Side-chain replacements in a minibinder against an Anaerotignum HNH endonuclease

The target is an HNH endonuclease from Anaerotignum, possibly just one domain of the protein. Its site is a largely helical surface near the N-terminus, with nonpolar patches, charged residues and an adjoining loop. The binder is a 72-residue miniprotein with three helices.

Target sequence: MADSYTTLNTMLMANHIPPETAEQIICDTLRFLQFQSICDTLRADRNKYIRWLSLSRQMLHPAEFAREITKNLCHCRLDEESYHLMGKWLLAFFRKKDYRVIYPQKIRTDLLHQQHCHCAICNELITDHAELDHIIPWKYVGDELDNNLQLLCFTCNRSKKASPLYQLQMLLRTGKAWSQTPA

Starting binder: MNEEEKEIKRYEFLFEFLKYMVKINKSNKKEDREKLKEEGRKLIKEAEKFGKENGSPEYLKRAIKRFKLFLE

Backbone model:
């Protein structure tokens, strides 16, 4: 892990990734890691799961719920945008179903257009036969989270599930996912 | 120090912050977390000093602010 971060820093400089982009990727990674930690804790302890599910139903504001559960389970403090995002993810986590939604072909076509025919991670050219992937993993939020789908090439799809930092690593190898500048 | 060396150092701070936040998140013992947090606060002081002496772009200011909040 420590050696991986030193290698990552070297790759960032070698690929000229804009530092604001690197900072945002780090921010998003931390948000997901905190969310993952909370979900894993709740799945490991039924009494905690029941208590926090009950509190989620009583609280009107998802960001306030996220703040409270992070304070209690993670012993850290995050910014307000993080609580807003995590609140949405936590609601989806509690509402997750045991079955997958089957998406119509139009969803793939729309995503391909939005992604300009490029893989969301490595930015290689793809078609509408590319792999449909959940940005926040299905195992945590199922299909309960809006705008949570992306298209990945075969290679990235196979490799993403191996690491929560995979998207960051692939971005740094290619340098392409963040190089799209409007003319 | 030239501008390229300064930018390398700024990137190093960003990834050192991430390294500490990941270690703290994975730590199971309060005592270990508090030791890591104290180390993180020293790193913040180093980053602030570097920024004062060499310039602190907005991305570095945001990263420092976020890390400070995390360590509270």
């Amino acid at each position: 892990m420590a050696d991986s971060y030193t290698t990552l820093n070297t790759m960032l400089m070698a690929n000229h990734i804009p530092p604001e982009t690197a900072e945002q990727i780090i921010c998003d990674t931390l948000r997901f890691l905190q969310f993952q930690s909370i979900c894993d804790t709740l799945r490991a302890d039924r009494n905690k799961y029941i208590r926090w599910l009950s509190l989620s139903r009583q609280m009107l504001h998802p960001a306030e719920f996220a703040r409270e559960i992070t304070k209690n389970l993670c012993h850290c403090r995050l910014d307000e945008e993080s609580y807003h995002l995590m609140g949405k993810w936590l609601l989806a986590f509690f509402r997750k179903k045991d079955y997958r939604v089957i998406y119509p072909q139009k969803i793939r076509t729309d995503l391909l257009h939005q992604q300009h025919c490029h893989c969301a991670i490595c930015n290689e050219l793809i078609t509408d036969h590319a792999e449909l992937d959940h940005i926040i993993p299905w195992k945590y939020v199922g299909d309960e989270l809006d705008n949570n789908l992306q298209l990945l090439c075969f290679t990235c799809n196979r490799s993403k599930k191996a690491s929560p930092l995979y998207q960051l690593q692939m971005l740094l190898r290619t340098g392409k996912a963040w190089s799209q500048t409007p003319a | 120090m030239n501008e390229e060396e300064k930018e390398i150092k700024r990137y190093e701070f960003l990834f050192e912050f991430l390294k500490y936040m990941v270690k703290i998140n994975k730590s199971n013992k309060k005592e270990d977390r508090e030791k890591l947090k104290e180390e993180g606060r020293k790193l913040i002081k180093e980053a602030e000093k570097f920024g004062k002496e060499n310039g602190s772009p907005e991305y570095l200011k945001r990263a420092i602010k976020r890390f400070k909040l995390f360590l509270e």

All structures here are computed, and the rankings come from assessing those modelled interfaces rather than from measuring binding. Each round tests a replacement on the working design, meaning the best one so far.

Round 1. F15→Q replaces a phenylalanine in the binder's first helix that rests against the target's L8, N9, L12 and I26. The variant ranks lower. Glutamine touches N9 and hydrogen-bonds to its backbone but leaves the leucines and isoleucine, while binder K19 loses target Y5. The new bond is probably poor compensation for uncovering a greasy patch.

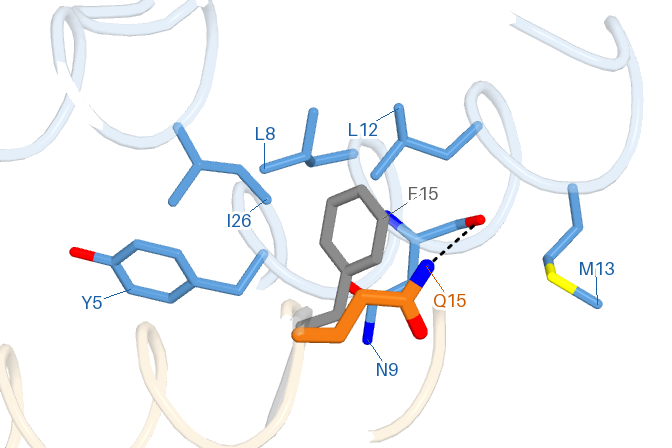
F15→Q near target L8, N9, L12 and I26, with the old side chain in gray, the new one in orange and target residues in blue. Here and below, any dashes link polar atoms that lie close in one sampled model; the discussion ignores those that don't recur across predictions.

Round 2. Y59→H changes a tyrosine in the binder's third helix that lies across target P19, E20 and E23. This also ranks lower. Histidine keeps the same partners, though binder Y11 loses target M13 and binder E7 picks up target P19. The smaller ring may cover the surface less well, but the contacts offer no clear explanation.

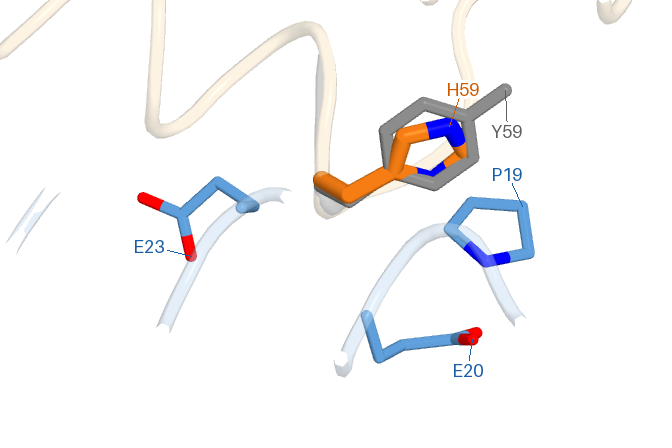
Y59→H beside target P19, E20 and E23.

Round 3. F15→H returns to the binder phenylalanine on target L8, N9, L12 and I26. The result ranks below the working design. Histidine touches only target T6, and binder K19 again loses target Y5. Taken with the glutamine, this suggests that the patch needs a hydrophobic side chain and that a polar ring will not do.

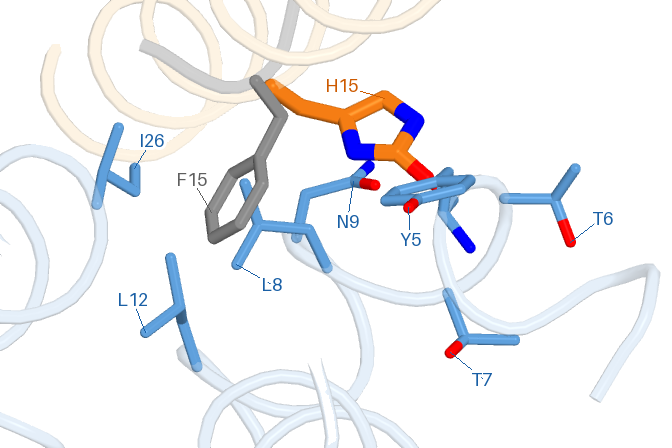
F15→H with target T6, L8, N9, L12 and I26.

Round 4. Y11→Q replaces a first-helix tyrosine that contacts target L12, M13 and P19 and hydrogen-bonds to the backbone of I17. The ranking is about level, so the tyrosine stays. Glutamine only grazes those residues, while binder E7 gains target P19. The tyrosine apparently contributes less than its contacts suggest.

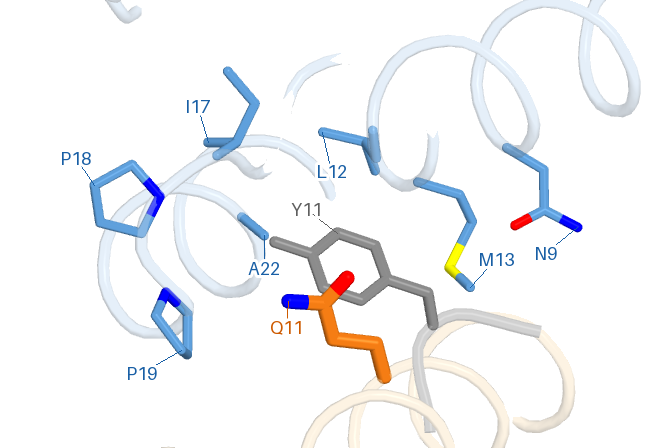
Y11→Q near target L12, M13, I17 and P19.

Round 5. R66→Y changes a third-helix arginine that forms salt bridges with target E23 and D79, leans on C27 and sits near the like-charged R31. The variant ranks far lower. No reliable placement of the binder emerges, so there are no new contacts to read. The likely loss is the positive charge linking an acidic helix residue to an acidic loop residue on the target.

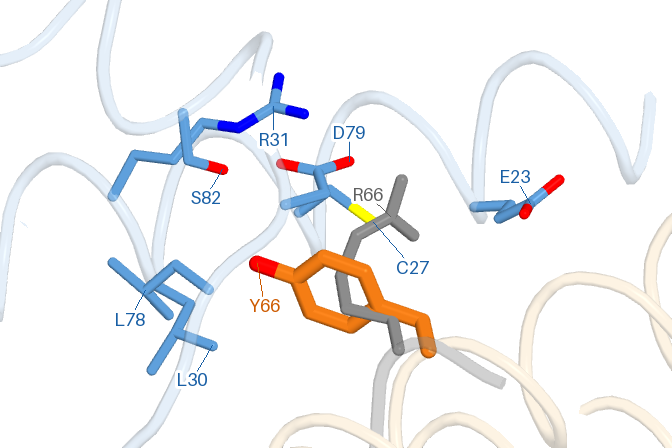
R66→Y among target E23, C27, R31 and D79.

Round 6. L14→F enlarges a first-helix leucine that only brushes target P19, E23 and I26. It ranks lower. The ring does settle against E23 and I26, so extra contact alone is no guarantee. It may crowd a glutamate that also serves the binder's arginines.

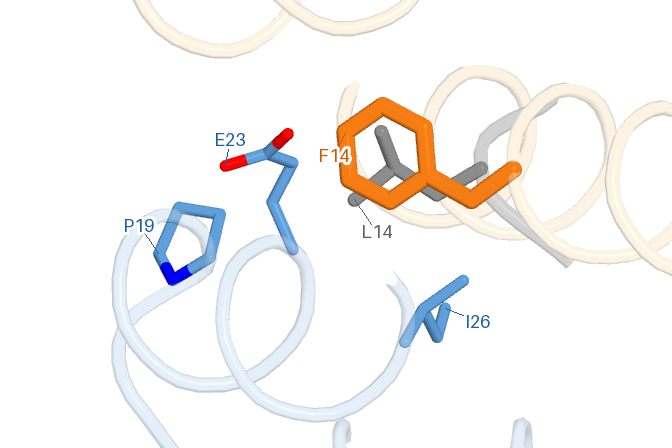
L14→F beside target P19, E23 and I26.

Round 7. F70→Y adds a hydroxyl to a third-helix ring that sits on target C76 and L78, at a position whose backbone hydrogen-bonds to that of R77. This ranks higher and becomes the working design. Tyrosine retains those interactions, reaches target L30 and Q34, and hydrogen-bonds to Q34. Binder E7 also gains target P19, but that has happened in variants that did not improve. The likelier benefit is a ring that keeps its hold on the loop while its polar tip finds a partner on the neighboring helix.

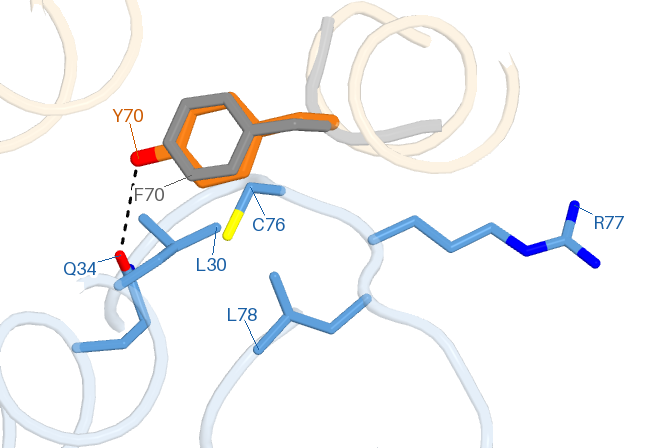
F70→Y with target L30, Q34, C76, R77 and L78.

Round 8. R62→F replaces the third-helix arginine whose salt bridge goes to target E23. The design ranks far lower, and the prediction gives no trustworthy arrangement of the complex. Phenylalanine cannot pair with a carboxylate, so, as at binder position 66, this acidic area seems to need a positive partner.

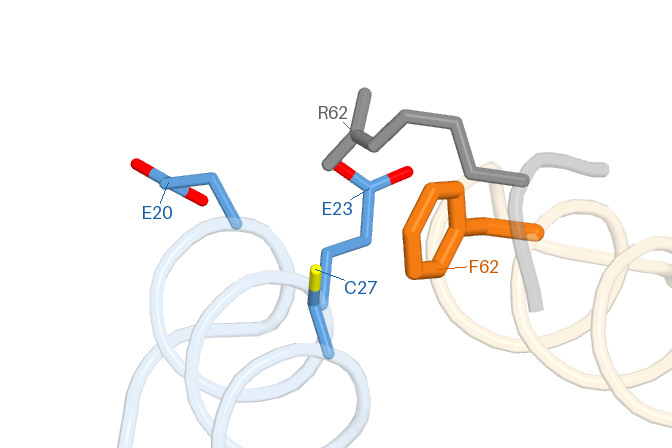
R62→F near target E20, E23 and C27.

Round 9. Y11→T shortens the binder tyrosine, which now contacts target L12, M13, P19 and A22 and still bonds to the backbone of I17. The variant ranks higher, and T11 is carried forward alongside Y70. Threonine gives up I17 and A22, keeps L12, M13 and P19, and hydrogen-bonds to target N9. Binder F15 gains target Y5 and L172, while binder V22 loses target Y5. A compact side chain with both a methyl and a hydroxyl may let the helix seat better while holding contacts that glutamine barely made.

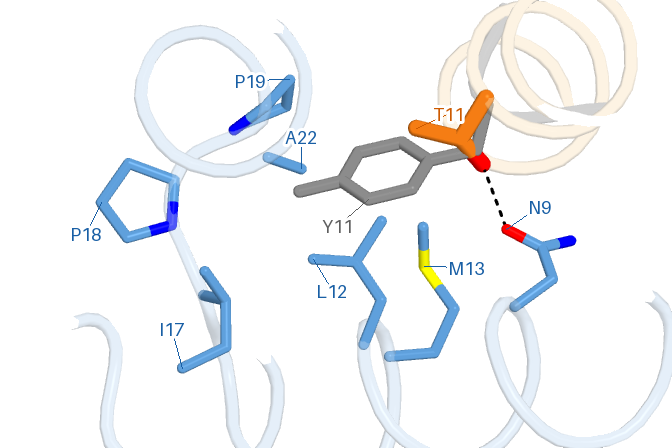
Y11→T with target N9, L12, M13, I17 and P19.

Round 10. Y59→S removes the binder's ring over target P19, E20 and E23. This ranks lower. Serine still touches the same residues, but the first helix's contacts shift. Binder T11 trades target N9 and P19 for a bond to the I17 backbone, binder F15 loses target L172, and binder I8 and R10 gain target H16 and P19, respectively. With histidine also falling short, tyrosine's bulk may help set how the binder sits.

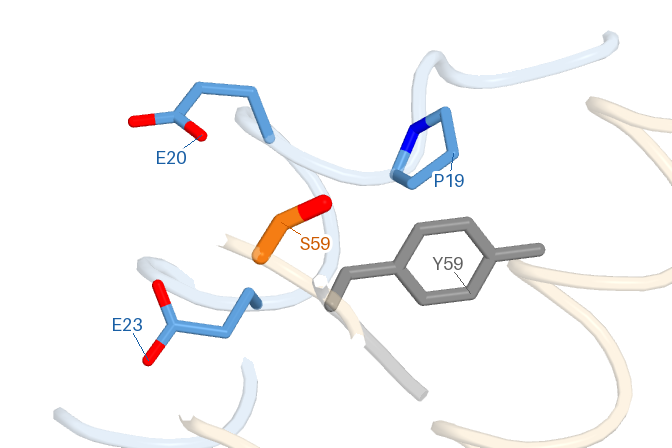
Y59→S beside target P19, E20 and E23.

Round 11. L69→V trims a third-helix leucine lying against target R77 and D79. The variant ranks far lower. Valine keeps R77 but touches L78 instead of D79. Its shorter reach and lower helix propensity could both matter, although so modest a contact change does not account for the size of the drop.

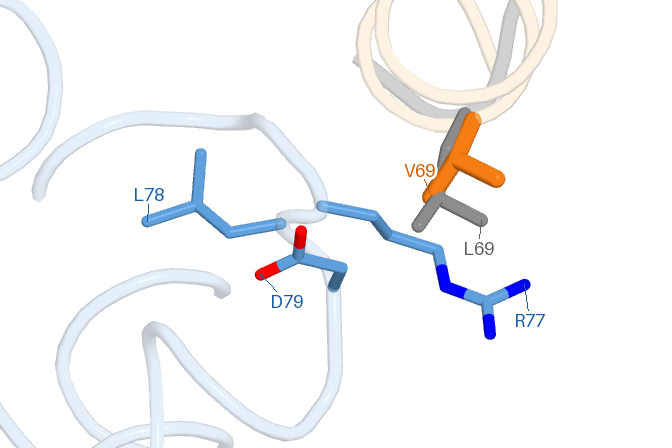
L69→V against target R77, L78 and D79.

Round 12. N25→Q lengthens a first-helix asparagine that hydrogen-bonds to target Q34 and S37. The ranking is essentially unchanged, and the working design keeps asparagine. Glutamine preserves the Q34 bond and rests against target L33 and S37, which plausibly offsets the lost S37 bond.

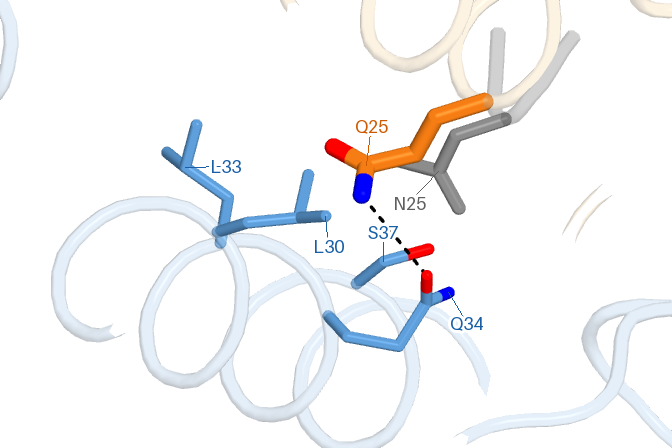
N25→Q near target L33, Q34 and S37.

Round 13. L14→E puts an acid in place of the binder leucine, which now rests on target E23. It ranks lower. Glutamate still touches E23, but binder T11 loses target N9 and P19, and binder K37 loses its bond to the backbone of target H75. Repulsion between the carboxylates is a likely cause, and the phenylalanine result suggests that size matters here too.

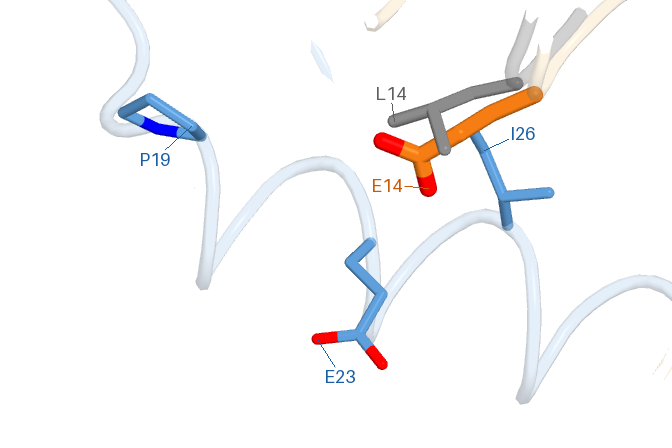
L14→E with target P19, E23 and I26.

Round 14. M21→I changes a first-helix methionine in contact with target L30. The result ranks lower. Isoleucine keeps that contact and binder R66 also reaches L30, but binder T11 loses target N9 and P19, and binder F15 loses target L172. The stiffer, β-branched side chain may nudge the helix out of position.

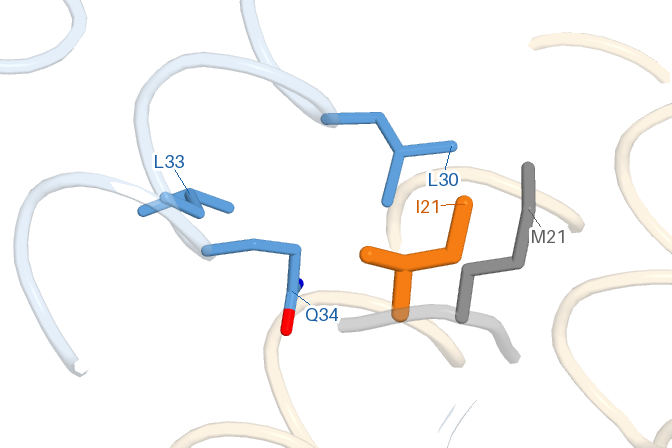
M21→I near target L30, L33 and Q34.

Round 15. T11→A pares down the binder threonine that bonds to target N9 and contacts L12, M13 and P19. This ranks lower than the working design. Alanine makes no consistent target contact, and binder F15 loses target Y5 and L172. Binder V22 regains target Y5 and binder R66 is no longer close to target R31, but neither makes up the difference. Threonine's advantage therefore seems to involve its own interactions as well as its small size.

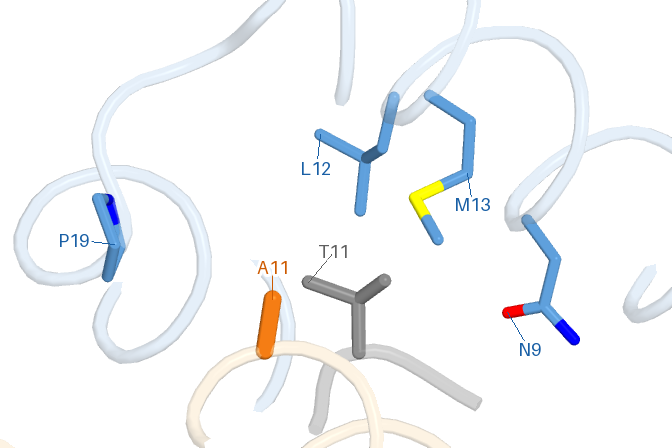
T11→A with target N9, L12, M13 and P19.

The best design carries F70→Y and Y11→T. It ranks far higher than the start, and its interface is predicted with confidence.

Final binder: MNEEEKEIKRTEFLFEFLKYMVKINKSNKKEDREKLKEEGRKLIKEAEKFGKENGSPEYLKRAIKRFKLYLE

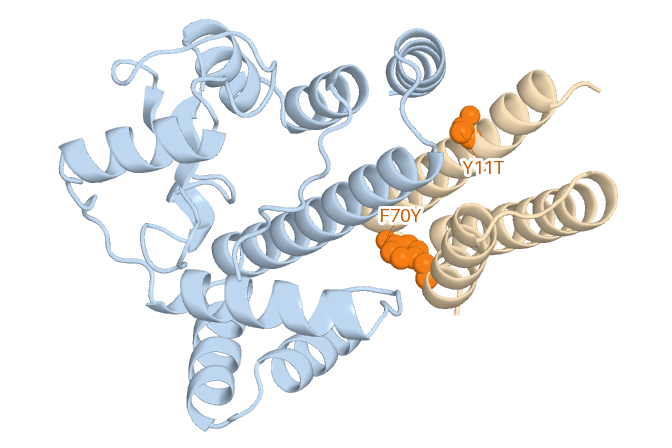
The whole final complex, with the target in pale blue, the binder in pale orange and the side chains that differ from the start as orange spheres.

On the binder's first helix, the predictions favor a hydrophobic ring at position 15 for the target patch around Y5, L8 and I26. They favor a compact threonine at 11 that can bond to target N9, leucine at 14 beside target E23, and flexible methionine at 21 on target L30. Either amide side chain serves at binder position 25.

On the third helix, they favor arginines at 62 and 66 facing target E23, with R66 also reaching target D79, and leucine at 69 against the target loop. These positions show the largest losses when replaced. Tyrosine is preferred at binder position 59, over target P19, and at 70, where it spans the target's loop and Q34.

The predictions argue against trading either arginine for an aromatic, making binder position 15 polar, putting a ring or an acid at 14, shrinking 59, cutting 11 back to alanine, or using β-branched residues at 21 and 69.